Designing a Minibinder Against Aspartokinase

The target is an aspartokinase from Actinomycetota, possibly a single domain of it: MGSRDISLRGDGAEPALDRELHKLFVSELIAPSKPFWIVSAWLSDVDLVDNRGGELLEIAPALPVRSLRLIELLDHQVSVGAEVNVVVRDVSHNRPVLRRLEDIRGRSTSGVLRLATKEDLHEKILLSSRLMVSGSMNLTHNGRIKNTEHVTFTDDTDRIERERLSLEQLYGGSLS

The starting binder has 79 residues: MSEEVRREFLAFLKFLRDLERAGSPEEVAEALREYLRDANLSNPEIVREDFERMAESPPPRIRRIVRKHHRVLIEELAR

A model of the two together, with the target as the first chain:
């Protein structure tokens, strides 16, 4: 499966993005990346994984049987040894999420969460070992995406590795 | 959750159970082929790297199962 573009205008676009993000975060539960990258100018504690049926009990029994949000998923991953890097824009919108991420970082023992803030950040990238999600999506309140925006999903190994190296070059020195 | 996403995750759980029960390399290879088909996984390099990470996965069950069958899984992916 090479690159896929998802137009977020029109019927069906939101459910397709929701499905792909759900799969991405479940994949991180099964086989954590080293590291997993979140780069987003705007970040909120959005719903990402539907565990209302208890499907995750077999692999992550500590997660509650309900819809799961970003911060608790990251908290779980770090608590079990995963490495997560988060880069957000330095704006007041991000303060509540930043405080919670700083708390996770301060509590971490087996995993690690690294943070950076940037004054001028316009990129939106989720990068795992298996998938790059890029474009103009927002991981913000309600998780809704409006107007004409494109989100690209790429599982090309060479592109993923190049982007991982680029993110390390751009942000690695700022992460703490 | 969409029925597609649930089906793909249930395919993974079935894959784990099939590996736990496998008594031969052929049974491991068949389980992998069924999983790749049912989960619509087409990039073998990414799947191979997923198995490398699963071999170090926090859930001990996944780690144990994948370590046990690691060589057969990698060989079958390379075909």
């Amino acid at each position: 499966m090479g690159s896929r573009d998802i137009s977020l205008r029109g019927d069906g676009a939101e459910p397709a993005l929701d499905r792909e993000l759900h799969k991405l975060f479940v994949s991180e539960l099964i086989a954590p990346s080293k590291p997993f990258w979140i780069v987003s100018a705007w970040l909120s504690d959005v719903d990402l994984v539907d565990n209302r049926g208890g499907e995750l009990l077999e692999i992550a029994p500590a997660l509650p049987v309900r819809s799961l949000r970003l911060i608790e998923l990251l908290d779980h991953q770090v608590s079990v040894g995963a490495e997560v890097n988060v880069v957000v824009r330095d704006v007041s919108h991000n303060r509540p999420v930043l405080r919670r991420l700083e708390d996770i970082r301060g509590r971490s023992t087996s995993g690690v969460l690294r943070l950076a803030t940037k004054e001028d950040l316009h990129e939106k990238i989720l990068l795992s070992s298996r998938l790059m999600v890029s474009g103009s999506m927002n991981l913000t309140h309600n998780g809704r995406i409006k107007n004409t925006e494109h989100v690209t999903f790429t599982d090309d190994t060479d592109r993923i590795e190049r982007e991982r190296l680029s993110l390390e070059q751009l942000y690695g020195g700022s992460l703490s | 959750m969409s029925e597609e996403v649930r089906r793909e995750f249930l395919a993974f759980l079935k894959f784990l159970r099939d590996l736990e029960r496998a008594g031969s390399p052929e049974e491991v290879a068949e389980a992998l082929r069924e999983y790749l088909r049912d989960a619509n996984l087409s990039n073998p390099e990414i799947v191979r790297e997923d198995f490398e990470r699963m071999a170090e996965s926090p859930p001990p069950r996944i780690r144990r199962i994948v370590r046990k069958h690691h060589r057969v899984l990698i060989e079958e992916l390379a075909r």

The site centres on a hydrophobic patch formed by the target's Val26, Ile30, Leu56 and Ile59, bordered by its charged Arg19, Lys23, Glu55, Glu58 and Arg130. The binder meets it with helices 1, 3 and 4 and nearby loops. Every structure and outcome here is computed, not measured in a laboratory. Each design is made from, and compared with, the parent sequence, meaning the best one so far.

Design 1. Is the Arg53Lys and Met54Gln variant worth pursuing for binding? Prediction: No, it is expected to bind far worse. In the parent's helix 3, Arg53 rests against target Ala31 and hydrogen-bonds to target Ser129, while Met54 covers target Ile30. The variant cannot be placed reliably. A shorter basic side chain and a polar amide beside a hydrophobic patch could both contribute.

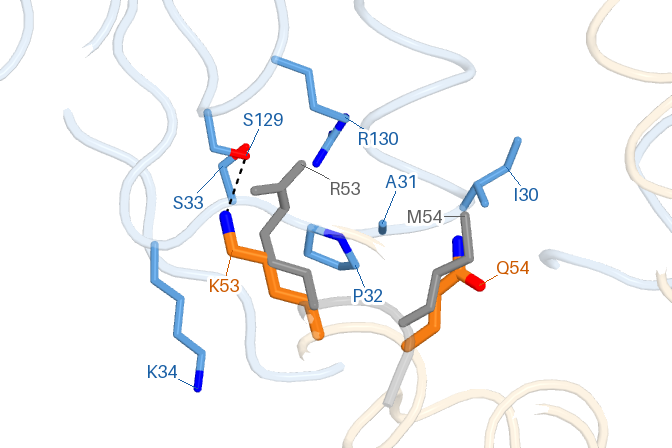
Arg53Lys and Met54Gln near target Ile30, Ala31 and Ser129, with old side chains gray, new ones orange and target residues blue. These views use one predicted model apiece and draw its polar contacts as dashes; some don't hold up in repeat predictions, and the text doesn't count them.

Design 2. Does the Phe12Met and Ile62Met variant retain, exceed or fall short of the parent's binding? Prediction: It falls far short in the model. Phe12 in helix 1 and Ile62 in helix 4 converge on target Ile30, with Ile62 also touching target Ile59. With methionines, no dependable arrangement emerges, which suggests that this patch needs shape and rigidity as well as hydrophobicity.

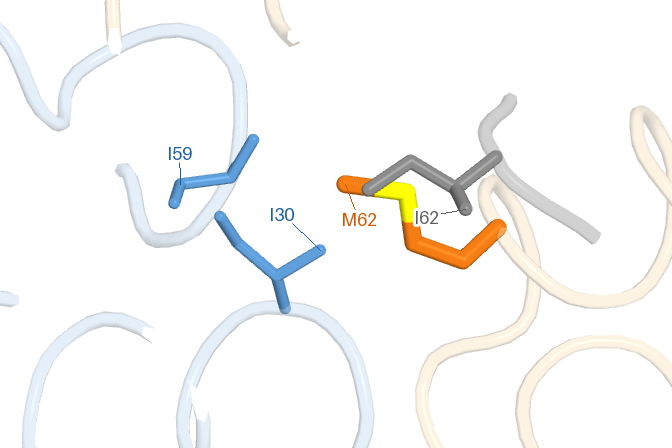
Ile62Met beside target Ile30 and Ile59.

Design 3. May I ask whether Arg53Gln with Pro58His is bad news for binding? Prediction: Yes, very bad news for computed binding. The changes remove the arginine that bonds to target Ser129 and the loop proline lying against target Pro32 and Val80. The binder's position becomes uncertain, perhaps through lost reach at 53, a looser loop, or both.

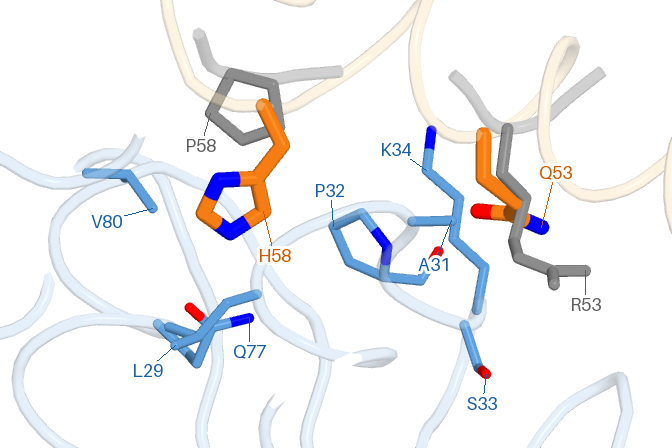
Arg53Gln and Pro58His near target Ala31, Pro32 and Val80.

Design 4. Are Val5Leu and Arg53Lys likely to harm binding? Prediction: Yes, they are predicted to be harmful. In helix 1, Leu5 touches target Arg19, His22 and Lys23, as valine does. Lys53 keeps the hydrogen bond to target Ser129 but loses contact with target Ala31. Since lysine still allows a defined complex here, Met54Gln probably contributes to the larger loss in design 1.

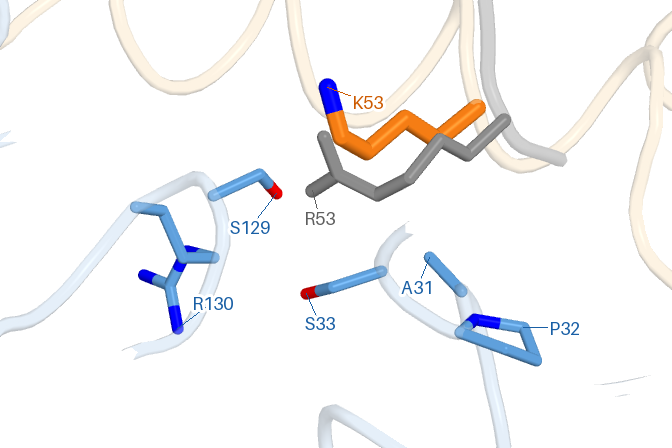
Arg53Lys near target Ala31, Ser129 and Arg130.

Design 5. Would we regret ordering Arg6Leu with Ile46Lys? Prediction: No, modelled binding improves. In helix 1, Leu6 trades a salt bridge with target Glu55 for simple packing. In helix 3, Ile46 leans on target Arg130, whereas Lys46 hydrogen-bonds to the target's Asp155 backbone and Thr157. A long side chain ending in an amine plausibly suits this polar edge, though neither change is tested alone. Both enter the parent sequence.

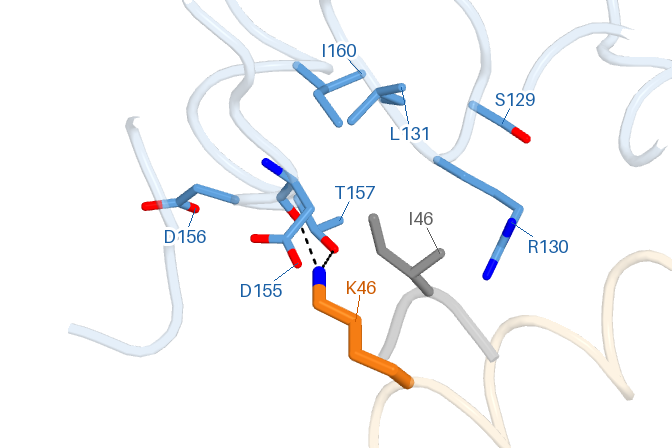
Ile46Lys near target Arg130, Asp155 and Thr157.

Design 6. If the parent sequence acquires Leu6Arg and Pro59Asn, which way does binding move? Prediction: Upward, by the model's estimate. Restoring Arg6 restores the salt bridge to target Glu55. The binder's loop residue Pro59 only grazes the target, while Asn59 offers an amide that hydrogen-bonds to the backbone of target Ile59. Together these gains seem to outweigh Arg53 losing its bond to target Ser129. Both changes are kept.

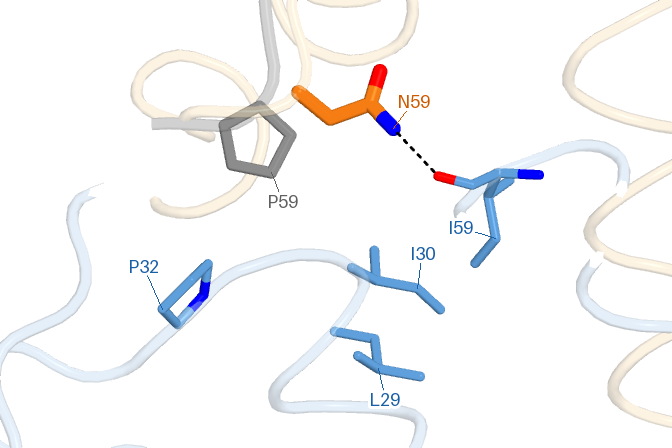
Pro59Asn near target Leu29, Ile30, Pro32 and Ile59.

Design 7. Is the Ala11Leu and Val72Glu variant worth pursuing? Prediction: No, it is expected to bind worse. Neither position 11 in helix 1 nor position 72 in helix 4 touches the target consistently, before or after. Binder Lys46 even gains a hydrogen bond to target Thr157, so the contacts do not explain the decline.

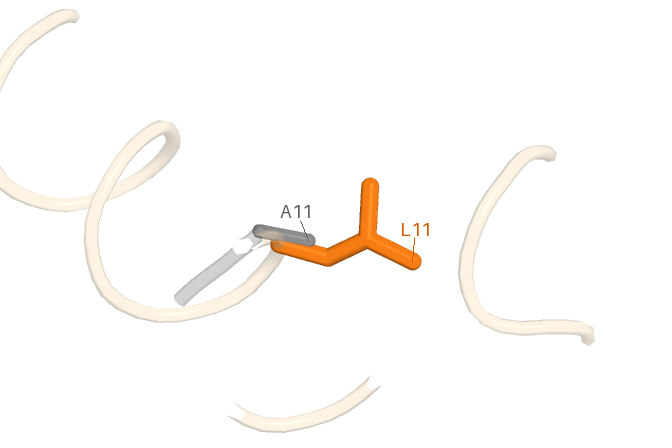
Ala11Leu, with no target residue near enough to draw.

Design 8. Does Glu4Arg with Asp50Asn retain, exceed or fall short of the parent's binding? Prediction: Computed binding falls short. In helix 1, Glu4 pairs with target Arg19, and Arg4 puts a positive charge there instead. In helix 3, binder Asp50 forms a salt bridge with target Arg130, which Asn50 reduces to a hydrogen bond. Poorer charge matching at either arginine could account for the result.

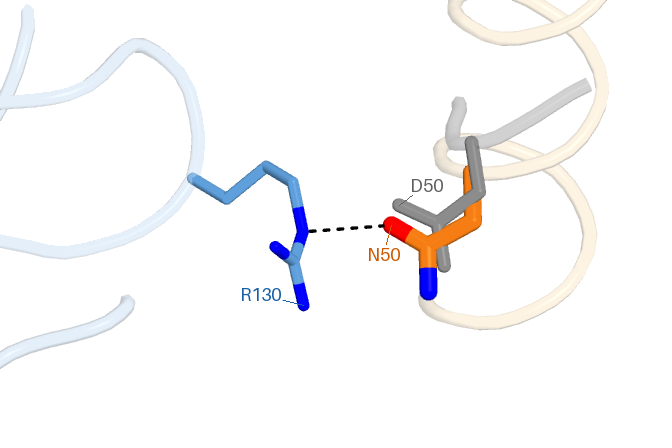
The binder's Asp50Asn beside target Arg130.

Design 9. Might Glu4Gln with Phe9Trp be bad news for binding? Prediction: No, the model makes it good news. Gln4 gives up the salt bridge to target Arg19. Further along helix 1, Trp9 keeps phenylalanine's contacts with target Val26, Glu55, Leu56 and Ile59, reaches target Ile30, and hydrogen-bonds to the target's Glu55 backbone. Binder Leu13 and Ile62 also settle against target Ile59. The larger ring with its NH donor is the likelier benefit, although it is not isolated. Both changes carry forward.

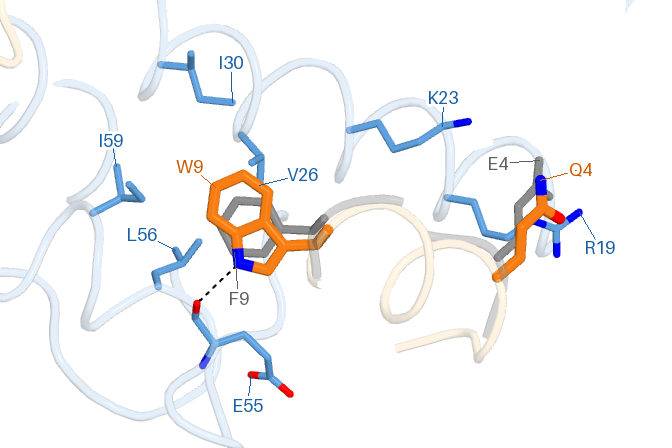
Phe9Trp and Glu4Gln near target Arg19, Val26, Ile30, Glu55 and Ile59.

Design 10. Are Ser57Asn and Arg61His likely to be harmful? Prediction: Yes, predicted binding suffers greatly. The parent's loop residue Ser57 hydrogen-bonds to the backbone of target Ile30, and Arg61 in helix 4 pairs with target Glu58. The variant has no trustworthy placement. Asparagine may crowd the loop, and the shorter, mostly neutral histidine is unlikely to sustain the salt bridge.

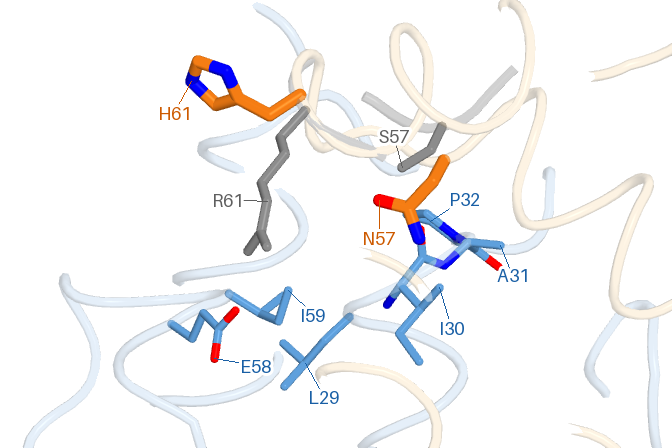
Arg61His and Ser57Asn, overlaid on the parent's pose, near target Ile30 and Glu58.

Design 11. Is Met1Tyr with Pro58Tyr an order we would regret? Prediction: Probably, as modelled binding gets worse. At the binder's tip, Met1 touches target His22, Asp50 and Glu55 and makes a backbone hydrogen bond to that aspartate. Tyr1 keeps only the packing against target Asp50. In the loop, Tyr58 adds target Gly81 and Ala82 to proline's contacts, while Lys46 loses a bond to the target's Arg130 backbone. The added surface apparently fails to offset the losses.

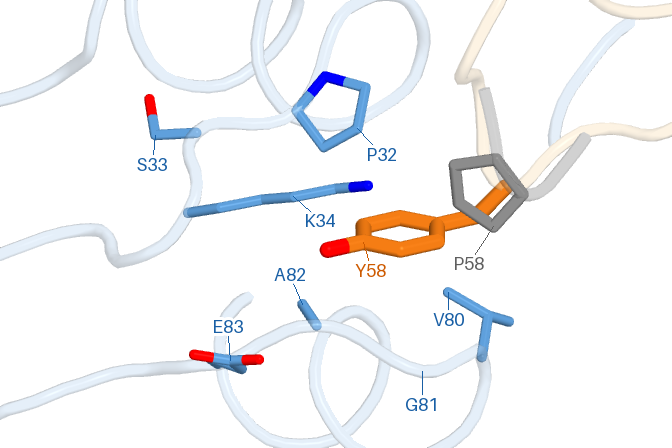
Pro58Tyr near target Pro32, Val80, Gly81 and Ala82.

Design 12. Suppose the parent sequence acquires Trp9Val and Glu49His: where does binding go? Prediction: Sharply downward in the model. Val9 only brushes the patch that tryptophan fills, and the bond to the target's Glu55 backbone disappears. In helix 3, Glu49 hydrogen-bonds to target Thr157, whereas His49 rests on target Ser129. Lys46 gains a salt bridge to target Asp155, but the underfilled hydrophobic centre plausibly matters more.

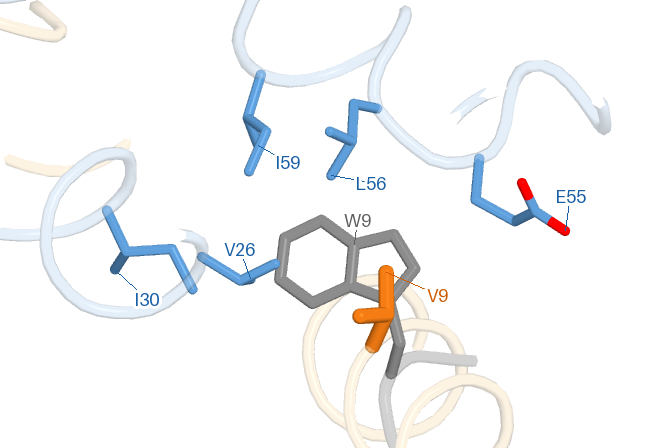
Trp9Val among target Val26, Ile30, Glu55, Leu56 and Ile59.

Design 13. Is the Met1Pro and Ser57Ala variant worth following up? Prediction: No, it is expected to bind far worse. Pro1 still touches target His22 and Asp50, but loses target Glu55 and the backbone hydrogen bond. Ala57 has no hydroxyl to offer the backbone of target Ile30. Each loop thus loses an anchor, which a new bond from Arg61 to the target's Glu58 backbone seemingly cannot replace.

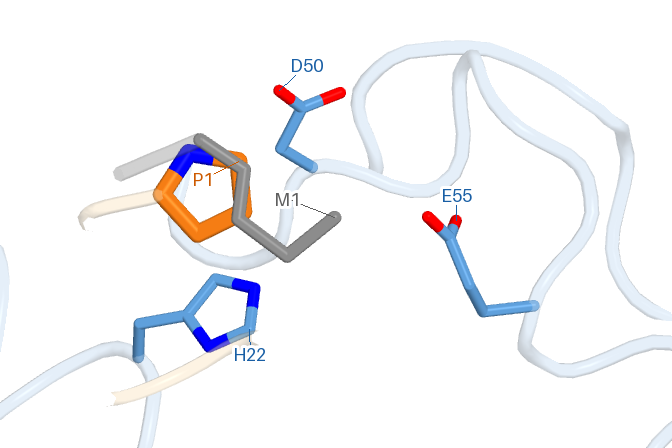
Met1Pro near target His22, Asp50 and Glu55.

Design 14. Does Ser2Pro with Arg53Met match, exceed or fall short of the parent's binding? Prediction: It is computed to fall far short. Ser2, just before helix 1, touches target Arg19, and Arg53 now lies against target Ser129 and Arg130. Methionine removes a pairing of like charges, yet the complex becomes uncertain. Either arginine's fit may outweigh that repulsion, or proline may disturb the binder's tip.

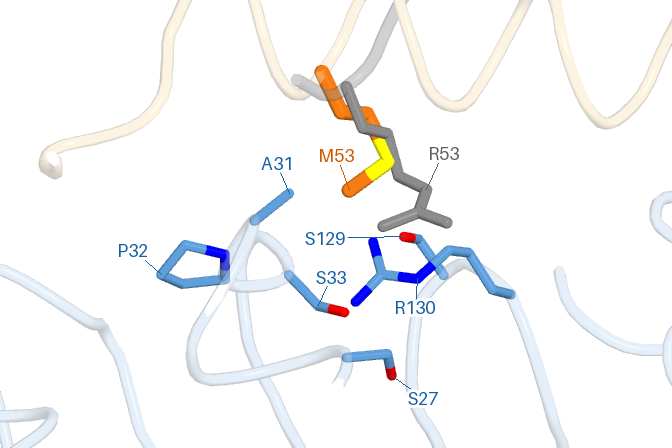
Arg53Met near target Ala31, Ser129 and Arg130.

Design 15. May I ask whether Arg17Asn with Arg53Leu is bad news? Prediction: Yes, predicted binding drops steeply, and no clear binding mode remains. Asparagine lacks the length and charge with which Arg17, in helix 1, engages target Glu58. Leucine puts a short, nonpolar side chain where Arg53 meets target Ser129 and Arg130. Either loss could be responsible.

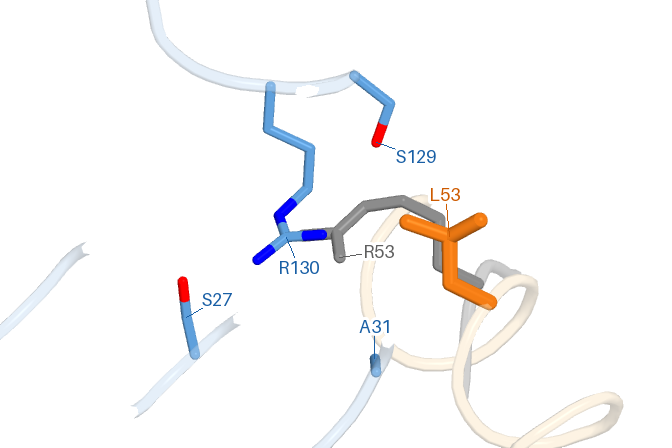
Arg53Leu near target Ser27, Ala31, Ser129 and Arg130.

Design 16. Are Ser2Thr and Lys46Asp likely to hurt binding? Prediction: Yes, the expected harm is large. Thr2 scarcely reaches target Arg19, which serine contacts. Asp46 forms a salt bridge with target Arg130 but forfeits lysine's bonds to the backbones of target Arg130 and Asp155, and Glu49 lets go of target Thr157. This edge appears to reward a hydrogen-bond donor at 46 more than an extra ion pair.

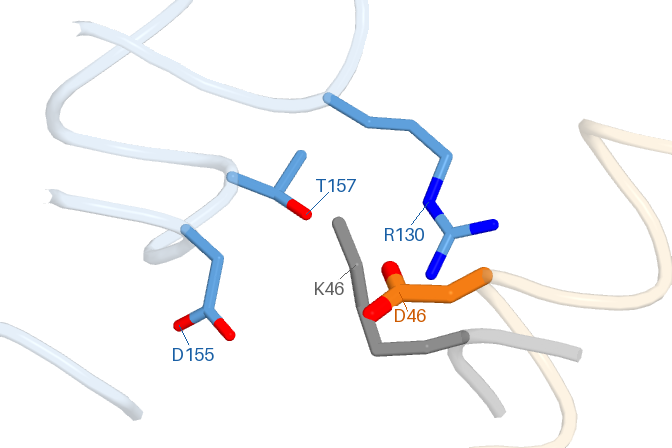
Lys46Asp near target Arg130, Asp155 and Thr157.

Design 17. Would we regret ordering Phe12Tyr with Glu49Asp? Prediction: Probably, since modelled binding is far worse. The binder cannot be positioned with confidence, so we reason from the parent. Tyrosine adds a hydroxyl to the ring that sits on nonpolar target Ile30, and aspartate may be too short to reach target Thr157.

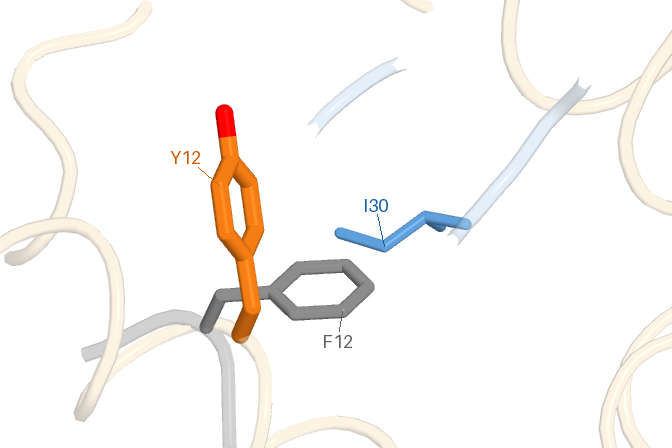
Phe12Tyr beside target Ile30.

Design 18. If the parent sequence takes on Leu16Phe and Arg17Lys, which way does binding move? Prediction: Far downward by computation, with no reliable complex. In helix 1, Leu16 only skims target Ile59, but that need not mean there is room for a ring. Lysine keeps the charge of Arg17, yet may not reproduce its geometry against target Glu58.

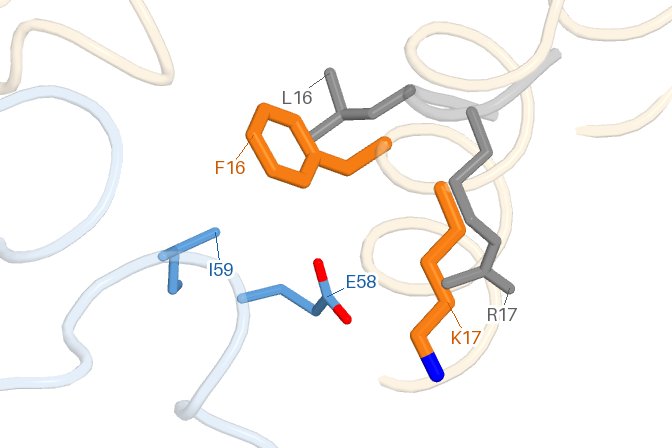
Leu16Phe and Arg17Lys beside target Glu58 and Ile59.

The best overall is design 9, which carries Glu4Gln, Phe9Trp, Ile46Lys and Pro59Asn. Its interface is modelled with confidence, and it is predicted to bind far better than the starting binder.

Its sequence is: MSEQVRREWLAFLKFLRDLERAGSPEEVAEALREYLRDANLSNPEKVREDFERMAESPNPRIRRIVRKHHRVLIEELAR

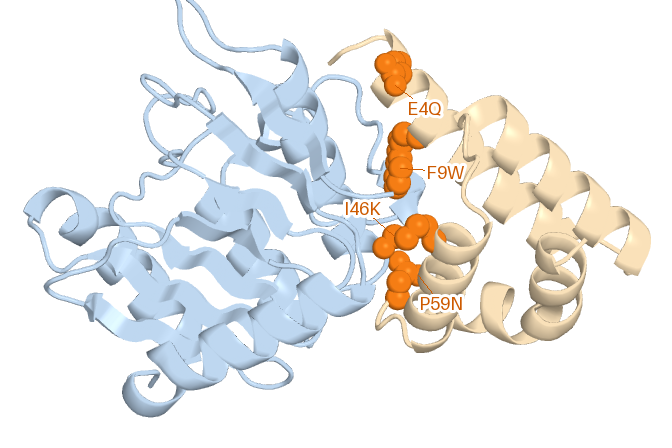
The whole final complex, with the target pale blue, the binder pale orange and the side chains that differ from the start as orange spheres.

What, then, does this target want from a binder? Because the changes come in pairs, the preference at any one position is an inference. At the centre, the predictions favor large, well-fitted hydrophobic side chains. Binder Trp9 spans target Val26, Ile30, Leu56 and Ile59 and bonds to the target's Glu55 backbone, supported by binder Phe12, Leu13, Met54 and Ile62.

Around that centre, they favor hydrogen bonds to the target's backbone, from a long Lys46, a small Ser57 and the amide of Asn59. They also favor keeping Met1 and Pro58 in the binder's loops, Glu49 within reach of target Thr157, and arginine at 53, where every design with a replacement fares worse. The favored charge pairs are binder Arg17 and Arg61 with target Glu58, and binder Asp50 with target Arg130. Binder Glu8 also pairs with target Lys23 but is never varied, while the salt bridge from position 4 appears dispensable alongside Trp9.

The predictions argue against shrinking the central side chains or making them flexible, and against adding polarity at 12 or 54. They also disfavor a positive charge facing target Arg19 and an acid at binder position 46. Even swaps that look conservative, such as arginine to lysine or glutamate to aspartate, deserve caution, since this site seems to select for reach and shape as well as chemical class.